A nanobody against Galdieria acylphosphatase

The target is an acylphosphatase from Galdieria, a member of a family of small enzymes that hydrolyse acyl phosphates. The binding site combines a glutamate-rich stretch of helix with neighbouring loops, including the segment near the end of the chain.

Target sequence: MAGFILSSGLGSGSCGRLVLATGATVMCRSKPIAAVALKIFGRVQGVCYRASAAEKAEELNLVGWVRNNRDGTVEAEAQGTCDNLKLFVEWCKQGPDIAKVTKVEEQWKDIDTLDYSSFRVERTV

The starting binder is a nanobody of 115 residues: QVQLQESGGGLVQPGGSLRLSCAASGSVSSIRYMGWYRQPPGKQREWVATINSYGQTLYADSVKGRFAISRDNAKNTVYLQMNDLKPEDTAVYYCNASTRSEESWGQGTQVTVSS

Computed backbone of the complex, before any changes:
């Protein structure tokens, strides 16, 4: 039995180490708020992904940003409660109806404060 | 354009209470988030609380349980109820409002917690 008590119902997620049996890598353990950095792959540009993500982030009281990358991916950072960030990541795996998301890479960290005042749509980089 | 005016600051003893107000005017229907930030003497501005257009709230750890953010949509006003004030809460408090593309800041109101 691994010693990380992180099986909080999030699917298999990105790994640090699986699980096997149940070893999740979700890191929202010590602080009420967290940040997640996302890289989103698939047919995700030209499909209103960024605007839809900003709407969803507001619904979940999350702050941060989302942008298109020139390599065809969408990149984002979101900050807020761990529970609402988990909901946001699950939404990102689907995206708006016309998107075709194939992979979402996630990097989580605990934070002490919000670094943004809103969730913004940024320019393509 | 959104303009913000804070009020309600002042001098209070430890353990006391204050209520800050932030009245928004201008293009208020486009506001998605409002929040309170503070700048203690000699320190950088730090986040205190956020409320979104759905009424959901979020607080910094240092104020959770003592401060409450709320809004009155009819008055386009956001409040920060500050209870059990401590000397470390001494700061200039700034209201912020954000749309999807822009943010506005008030001029700040001084809160001093001192014996």
């Amino acid at each position: 039995m691994a010693g990380f008590i992180l099986s909080s119902g999030l699917g298999s997620g990105s790994c640090g180490r699986l699980v096997l049996a149940t070893g999740a890598t979700v890191m929202c353990r010590s602080k009420p708020i967290a940040a997640v950095a996302l890289k989103i792959f698939g047919r995700v540009q030209g499909v209103c992904y960024r605007a839809s993500a900003a709407e969803k982030a507001e619904e979940l009281n999350l702050v941060g940003w989302v942008r298109n990358n020139r390599d065809g991916t969408v990149e984002a950072e979101a900050q807020g409660t761990c529970d609402n960030l988990k909901l946001f990541v699950e939404w990102c795996k689907q995206g708006p109806d016309i998107a075709k998301v194939t992979k979402v890479e996630e990097q989580w960290k605990d934070i002490d404060t919000l670094d943004y005042s809103s969730f913004r749509v940024e320019r393509t980089v | 354009q959104v303009q913000l005016q804070e009020s309600g600051g002042g001098l209070v003893q430890p353990g006391g209470s204050l209520r800050l107000s932030c009245a928004a005017s201008g293009s208020v229907s486009s506001i998605r988030y409002m929040g309170w930030y503070r700048q203690p003497p000699g320190k950088q501005r730090e986040w205190v609380a956020t409320i979104n257009s759905y009424g959901q709230t979020l607080y910094a750890d240092s104020v959770k349980g003592r401060f409450a953010i709320s809004r009155d949509n009819a008055k386009n006003t956001v409040y920060l109820q500050m209870n059990d004030l401590k000397p470390e809460d001494t700061a200039v408090y700034y209201c912020n409002a954000s749309t999807r593309s822009e943010e506005s800041w008030g001029q700040g109101t001084q809160v001093t917690v001192s014996s």

Residues are numbered sequentially along each chain, without an antibody numbering scheme. All structures and binding changes described here come from computation, and none was measured in the laboratory.

Variant 1. Binder Tyr54 goes to Lys and Glu103 to Gln. The tyrosine, in CDR2, lies against target Glu58 and Glu59, while the glutamate, in CDR3, hydrogen-bonds to target Ser117. Predicted binding deteriorates sharply from that of the starting design. The model finds no reliable placement for the variant. Lysine might seem a natural partner for two glutamates, but it gives up the ring's broad surface; either mutation could be responsible.

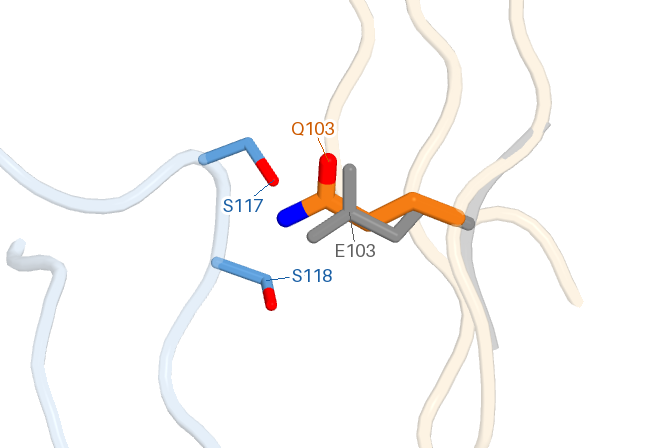
Glu103 to Gln near target Ser117 and Ser118, overlaid on the earlier design's pose, with the old side chain gray, the new one orange and target residues blue. Throughout, dashed lines are the polar contacts of just the one model drawn; the text goes by what most predictions agree on, which may be fewer bonds.

Variant 2. Binder Leu58, a CDR2 residue resting against target Ile33 and Leu114, goes to His. The change is predicted to hurt binding severely. No dependable complex emerges. A flat, polar imidazole is probably a poor substitute for a branched hydrocarbon against these two aliphatic side chains.

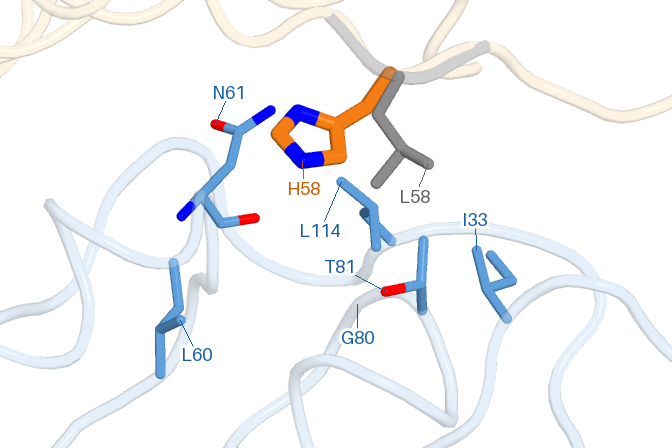
Leu58 to His, overlaid on the earlier design's pose, with target Ile33, Asn61 and Leu114 among the residues drawn.

Variant 3. In binder CDR3, Ser98 goes to Ala and Ser101 to Tyr. Ser98 hydrogen-bonds to target Ser117, and Ser101 has no lasting contact with the target. The predicted verdict is an improved binder, and both mutations are kept. Ala98 only grazes target Ser117 and Ser118, but Tyr101 lies against target Val121 and forms a backbone hydrogen bond with target Arg120. Binder Tyr37 also meets target Ser117, and binder Arg100 meets target Ala54. The wider footprint plausibly outweighs the lost serine bond, although neither mutation can be credited alone.

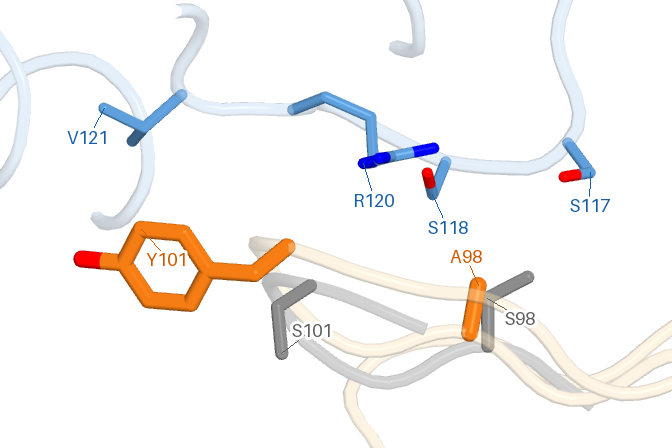
Ser98 to Ala and Ser101 to Tyr, with target Ser117, Ser118, Arg120 and Val121.

Variant 4. Binder Tyr54, still against target Glu58 and Glu59, goes to Phe. Computed binding falls far below that of the best design so far. The variant cannot be placed with confidence, though it lacks only a hydroxyl. That group may suit the acidic surroundings, but the tyrosine shows no specific hydrogen bond that would explain the loss.

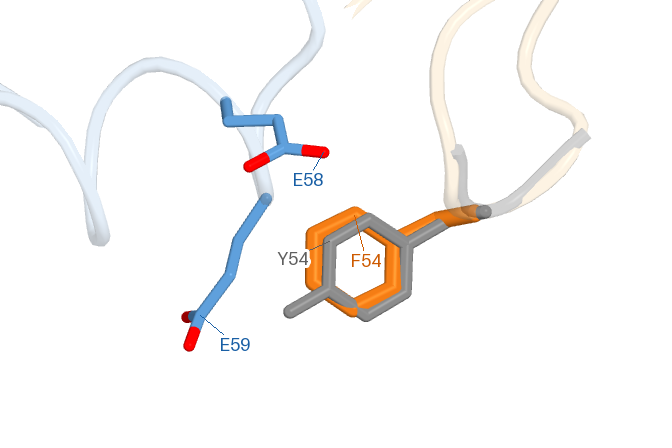
Tyr54 to Phe beside target Glu58 and Glu59, overlaid on the earlier design's pose.

Variant 5. Binder Thr57 goes to Ile and Leu58 to Phe. The threonine brushes target Asn61, and the leucine contacts target Leu114. Together the changes are expected to hurt binding badly, and the model settles on no trustworthy arrangement. Leu58 is the likelier source, given the histidine result, which would mean that a hydrophobic side chain must also have a suitable shape here. This pair alone cannot establish that.

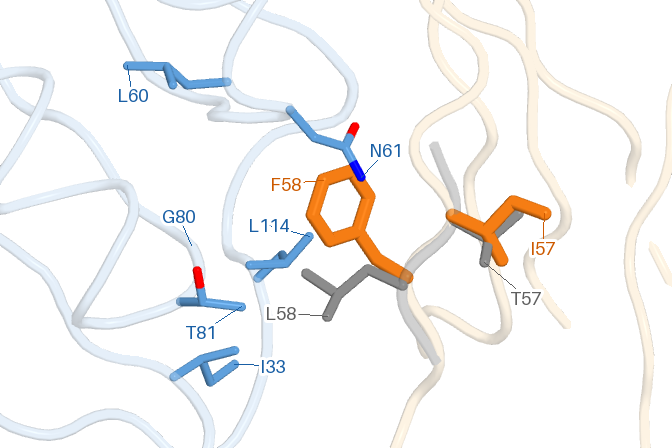
Leu58 to Phe and Thr57 to Ile, overlaid on the earlier design's pose, near target Ile33, Asn61 and Leu114.

Variant 6. In binder CDR3, Glu102 goes to Ser and Glu103 to Asp. Glu102 is only marginally in contact with target Arg120, and Glu103 hydrogen-bonds to target Ser117. The model's verdict is a better binder, and both mutations are carried forward. Ser102 stays peripheral, while Asp103 forms a salt bridge with Arg120. The shorter side chain may present its carboxylate more directly to the arginine, though a contribution from Ser102 cannot be excluded.

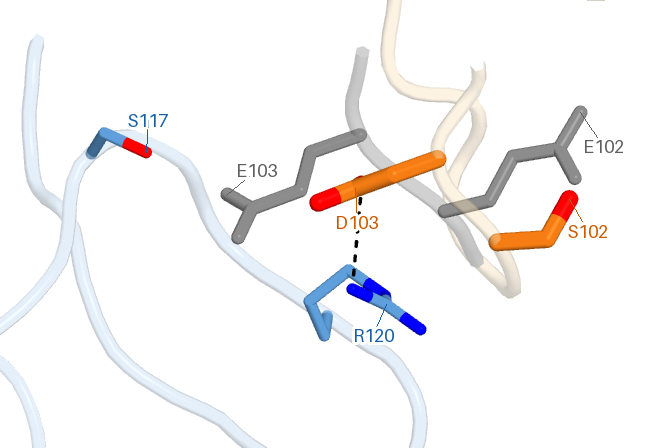
Glu103 to Asp and Glu102 to Ser, with target Ser117 and Arg120.

Variant 7. Binder Leu58, in contact with target Leu114, goes to Tyr, and Ser102, at the fringe of target Arg120, also goes to Tyr. Predicted binding deteriorates greatly against the best design so far. Tyr58 leaves Leu114 for target Asn61 and Val63, and Tyr102 finds no consistent partner. The shift suggests that a ring fits poorly where the leucine sat, although two mutations share this result.

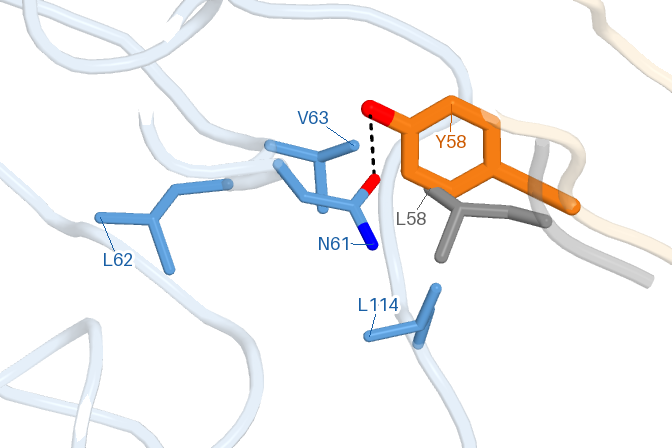
Leu58 to Tyr, with target Asn61, Leu62, Val63 and Leu114.

Variant 8. Binder Tyr54 again goes to Phe, now in the design carrying Ser102 and Asp103, where it still lies against target Glu58 and Glu59. The change is predicted to hurt binding, though less drastically than before. This time a complex is modelled, with Phe54 touching the same two glutamates. The contacts therefore do not explain the loss, but the repeated result suggests that the hydroxyl matters beside these charged residues.

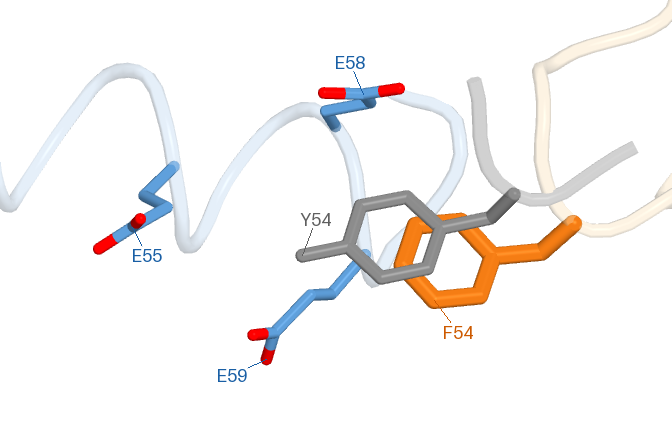
Tyr54 to Phe, with target Glu55, Glu58 and Glu59.

Variant 9. In binder CDR1, Arg32 goes to Gln and Tyr33 to Ser. The arginine lies along target Glu58 and forms a salt bridge with it, while the tyrosine contacts target Glu58 and Ser118. The computed verdict is an impaired binder. Gln32 touches target Glu58, Ser118 and Phe119 and hydrogen-bonds to the Phe119 backbone, and Ser33 bonds to the backbone of target Ser117. These new bonds apparently do not repay the combined loss of a charge pair and an aromatic ring.

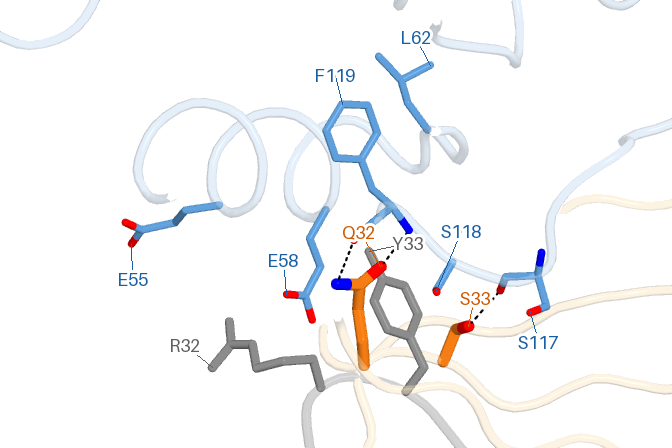
Tyr33 to Ser and Arg32 to Gln, with target Glu58, Ser117, Ser118 and Phe119 among the residues drawn.

Variant 10. Binder Tyr33, against target Glu58 and Ser118, goes to Phe. Predicted binding improves over the best design so far, and the mutation is retained. Phe33 keeps both contacts and adds target Asn61 and Val63. Binder Ala98 now sits against target Ser118 and binder Arg100 against target Glu58, while binder Ser53 loses its hydrogen bond to Glu58. Without the hydroxyl, the ring may settle more closely against the nonpolar valine. The same substitution can thus have opposite effects at two positions in one interface.

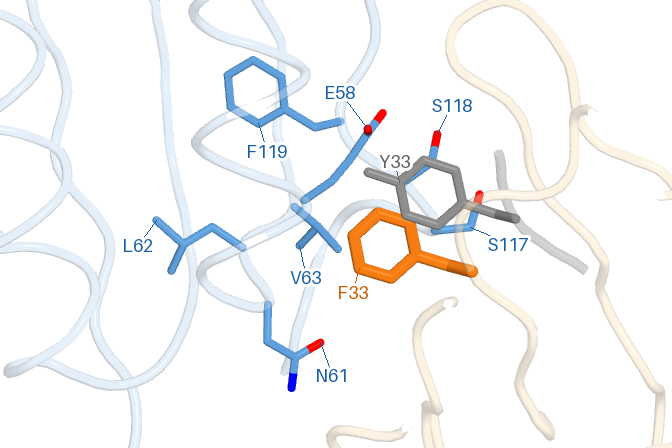
Tyr33 to Phe, with target Glu58, Asn61, Val63 and Ser118 among the residues drawn.

Variant 11. Binder Leu58, against target Ile33 and Leu114, goes to Phe, this time alone. The change is predicted to be very damaging to binding, and no credible binding geometry is found. Phenylalanine is enough to cause the loss in this design, which supports the inference that the patch selects for leucine's shape as well as its hydrophobicity.

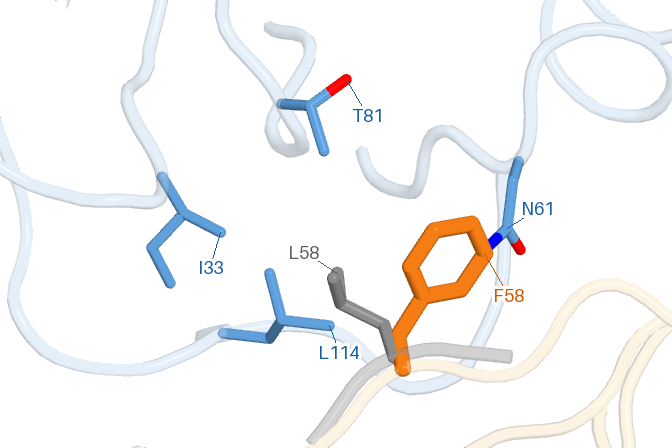
Leu58 to Phe, overlaid on the earlier design's pose, with target Ile33, Asn61, Thr81 and Leu114.

Variant 12. Binder Gln56, which lies against target Asn61 from CDR2, goes to Tyr, and Ser102, just reaching target Arg120, goes to Trp. The predicted verdict is a roughly equivalent binder, and neither mutation is kept. Tyr56 still meets Asn61, Trp102 only skims Arg120, and binder Phe33 loses contact with Asn61. Both positions probably sit at the rim, where extra bulk finds little to grip.

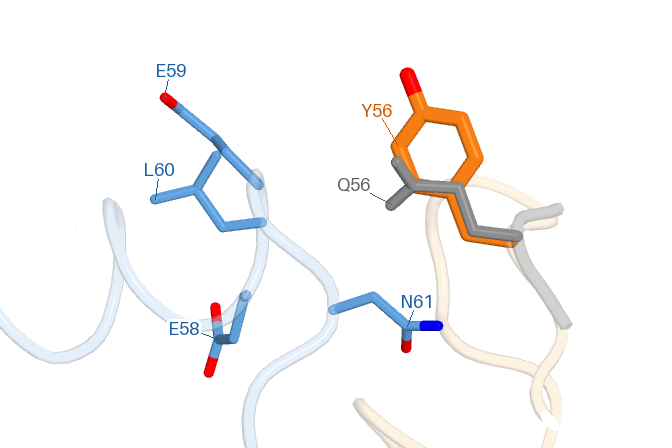
Gln56 to Tyr, with target Glu58, Glu59, Leu60 and Asn61.

Variant 13. Binder Leu58 goes to Pro and Asp103 to Leu. The leucine rests against target Ile33 and Leu114, and the aspartate makes a hydrogen bond to target Ser117 and a salt bridge to target Arg120. Computed binding deteriorates steeply from the best design so far, leaving the binder's position uncertain. Proline shortens the hydrophobic side chain and constrains the backbone, while leucine can make neither of the aspartate's polar interactions. Either could account for the result.

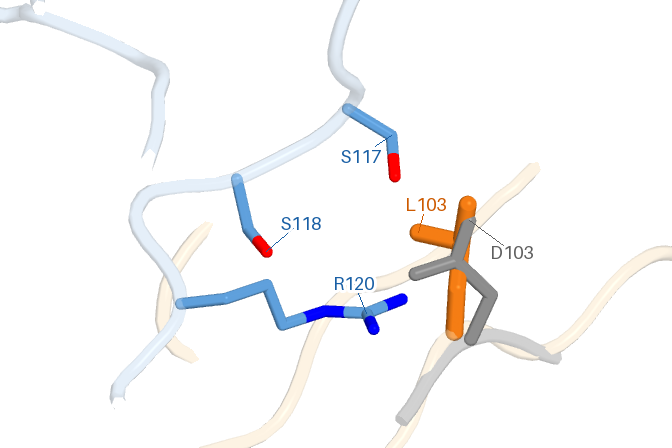
Asp103 to Leu, overlaid on the earlier design's pose, with target Ser117, Ser118 and Arg120.

Variant 14. Binder Gln56, against target Asn61, goes to Ser. The change is predicted to be about neutral for binding and is not retained. Ser56 keeps the contact and adds a backbone hydrogen bond to Asn61, while binder Asn52 trades its own hydrogen bond to that residue for simple contact. One bond seems to offset the other, and side-chain size appears to matter little here.

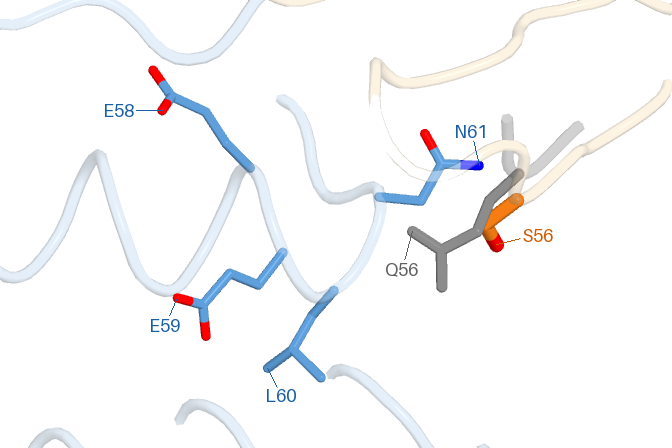
Gln56 to Ser, with target Glu58, Glu59, Leu60 and Asn61.

Variant 15. Binder Tyr54, against target Glu58 and Glu59, goes to Arg, and Arg100 goes to Lys. Arg100, in CDR3, touches target Ala54, Glu58 and Val121, with a salt bridge to Glu58 and a hydrogen bond between its backbone and that of Val121. The modelled verdict is a greatly impaired binder. Arg54 touches only Glu59, Lys100 pairs with target Glu55 instead, and binder Tyr101 loses Val121. The hydrogen bond to target Asn61 also passes from binder Asn52 to the Gln56 backbone. Positive charge alone seems insufficient to hold this network together, though the two mutations cannot be separated.

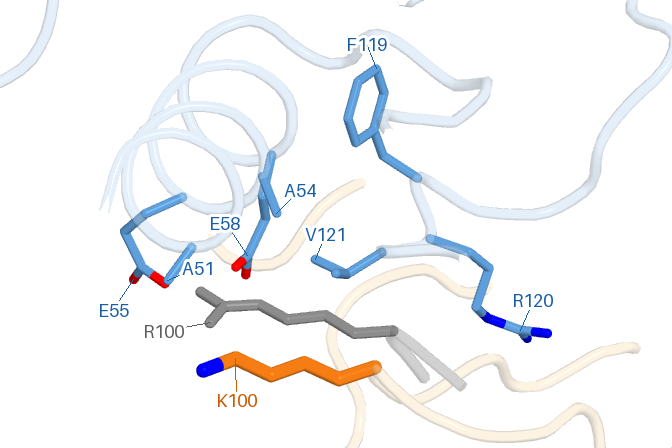
Arg100 to Lys, with target Ala54, Glu55, Glu58 and Val121 among the residues drawn.

Variant 16. Binder Thr57, lightly touching target Asn61, goes to Ile, and Thr99, whose backbone hydrogen-bonds to target Ser118, goes to Ser. Predicted binding holds about steady against the best design so far, and neither mutation is kept. Ile57 remains marginal and Ser99 preserves the bond, as is reasonable for a main-chain interaction. The tolerance of Ile57 points further to Phe58 as the cause of the loss in variant 5.

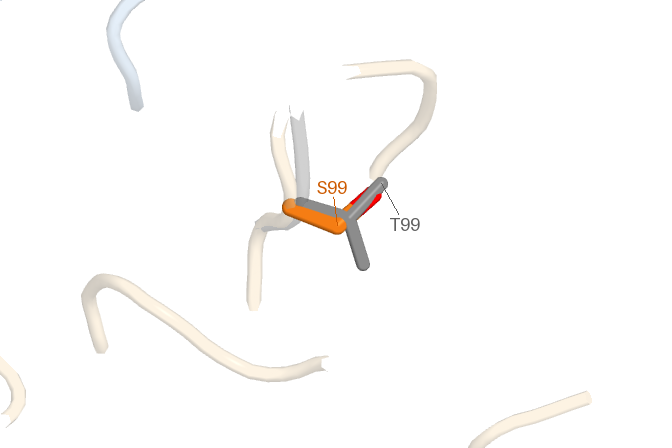
Thr99 to Ser, with no target residue close enough to be drawn.

The best design overall is variant 10, which carries Tyr33 to Phe, Ser98 to Ala, Ser101 to Tyr, Glu102 to Ser and Glu103 to Asp. Its interface is modelled with confidence, and it is predicted to bind far better than the starting nanobody.

Final sequence: QVQLQESGGGLVQPGGSLRLSCAASGSVSSIRFMGWYRQPPGKQREWVATINSYGQTLYADSVKGRFAISRDNAKNTVYLQMNDLKPEDTAVYYCNAATRYSDSWGQGTQVTVSS

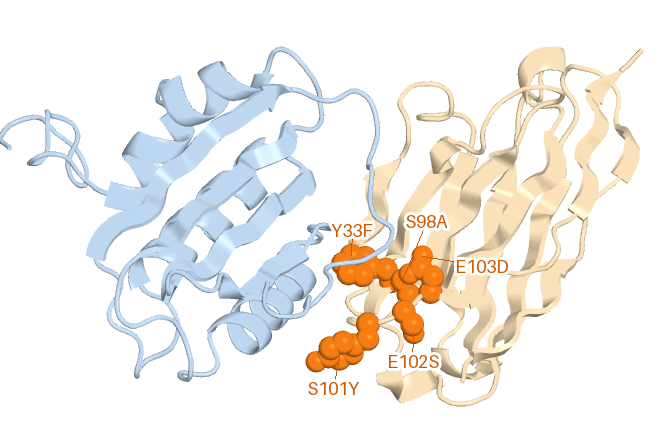
The whole final complex, with the target pale blue, the binder pale orange and the side chains that differ from the start as orange spheres.

The predictions favor a binder that surrounds target Glu58 with both charge and aromatic surface. Binder Arg32 and Arg100 supply the salt bridges, Phe33 offers a nonpolar ring that also reaches target Val63, and Tyr54 offers a hydroxyl-bearing ring beside target Glu58 and Glu59. The target's Ile33 and Leu114 patch favors leucine at binder position 58, with framework Trp47 covering target Thr113 and Leu114 alongside it. Along target Ser117 to Val121, the favored CDR3 combines a small Ala98, backbone hydrogen bonds from positions 99 and 100, Tyr101 against the valine and a short acidic Asp103 paired with target Arg120.

Binder positions 56, 57, 99 and 102 appear tolerant, but extra bulk at the rim brings no predicted gain. The predictions argue most firmly against replacing binder Leu58 with a ring or removing the hydroxyl of Tyr54. On the weaker evidence of paired mutations, they also disfavor basic residues at position 54, the loss of either arginine, serine at position 33 and an uncharged residue at position 103.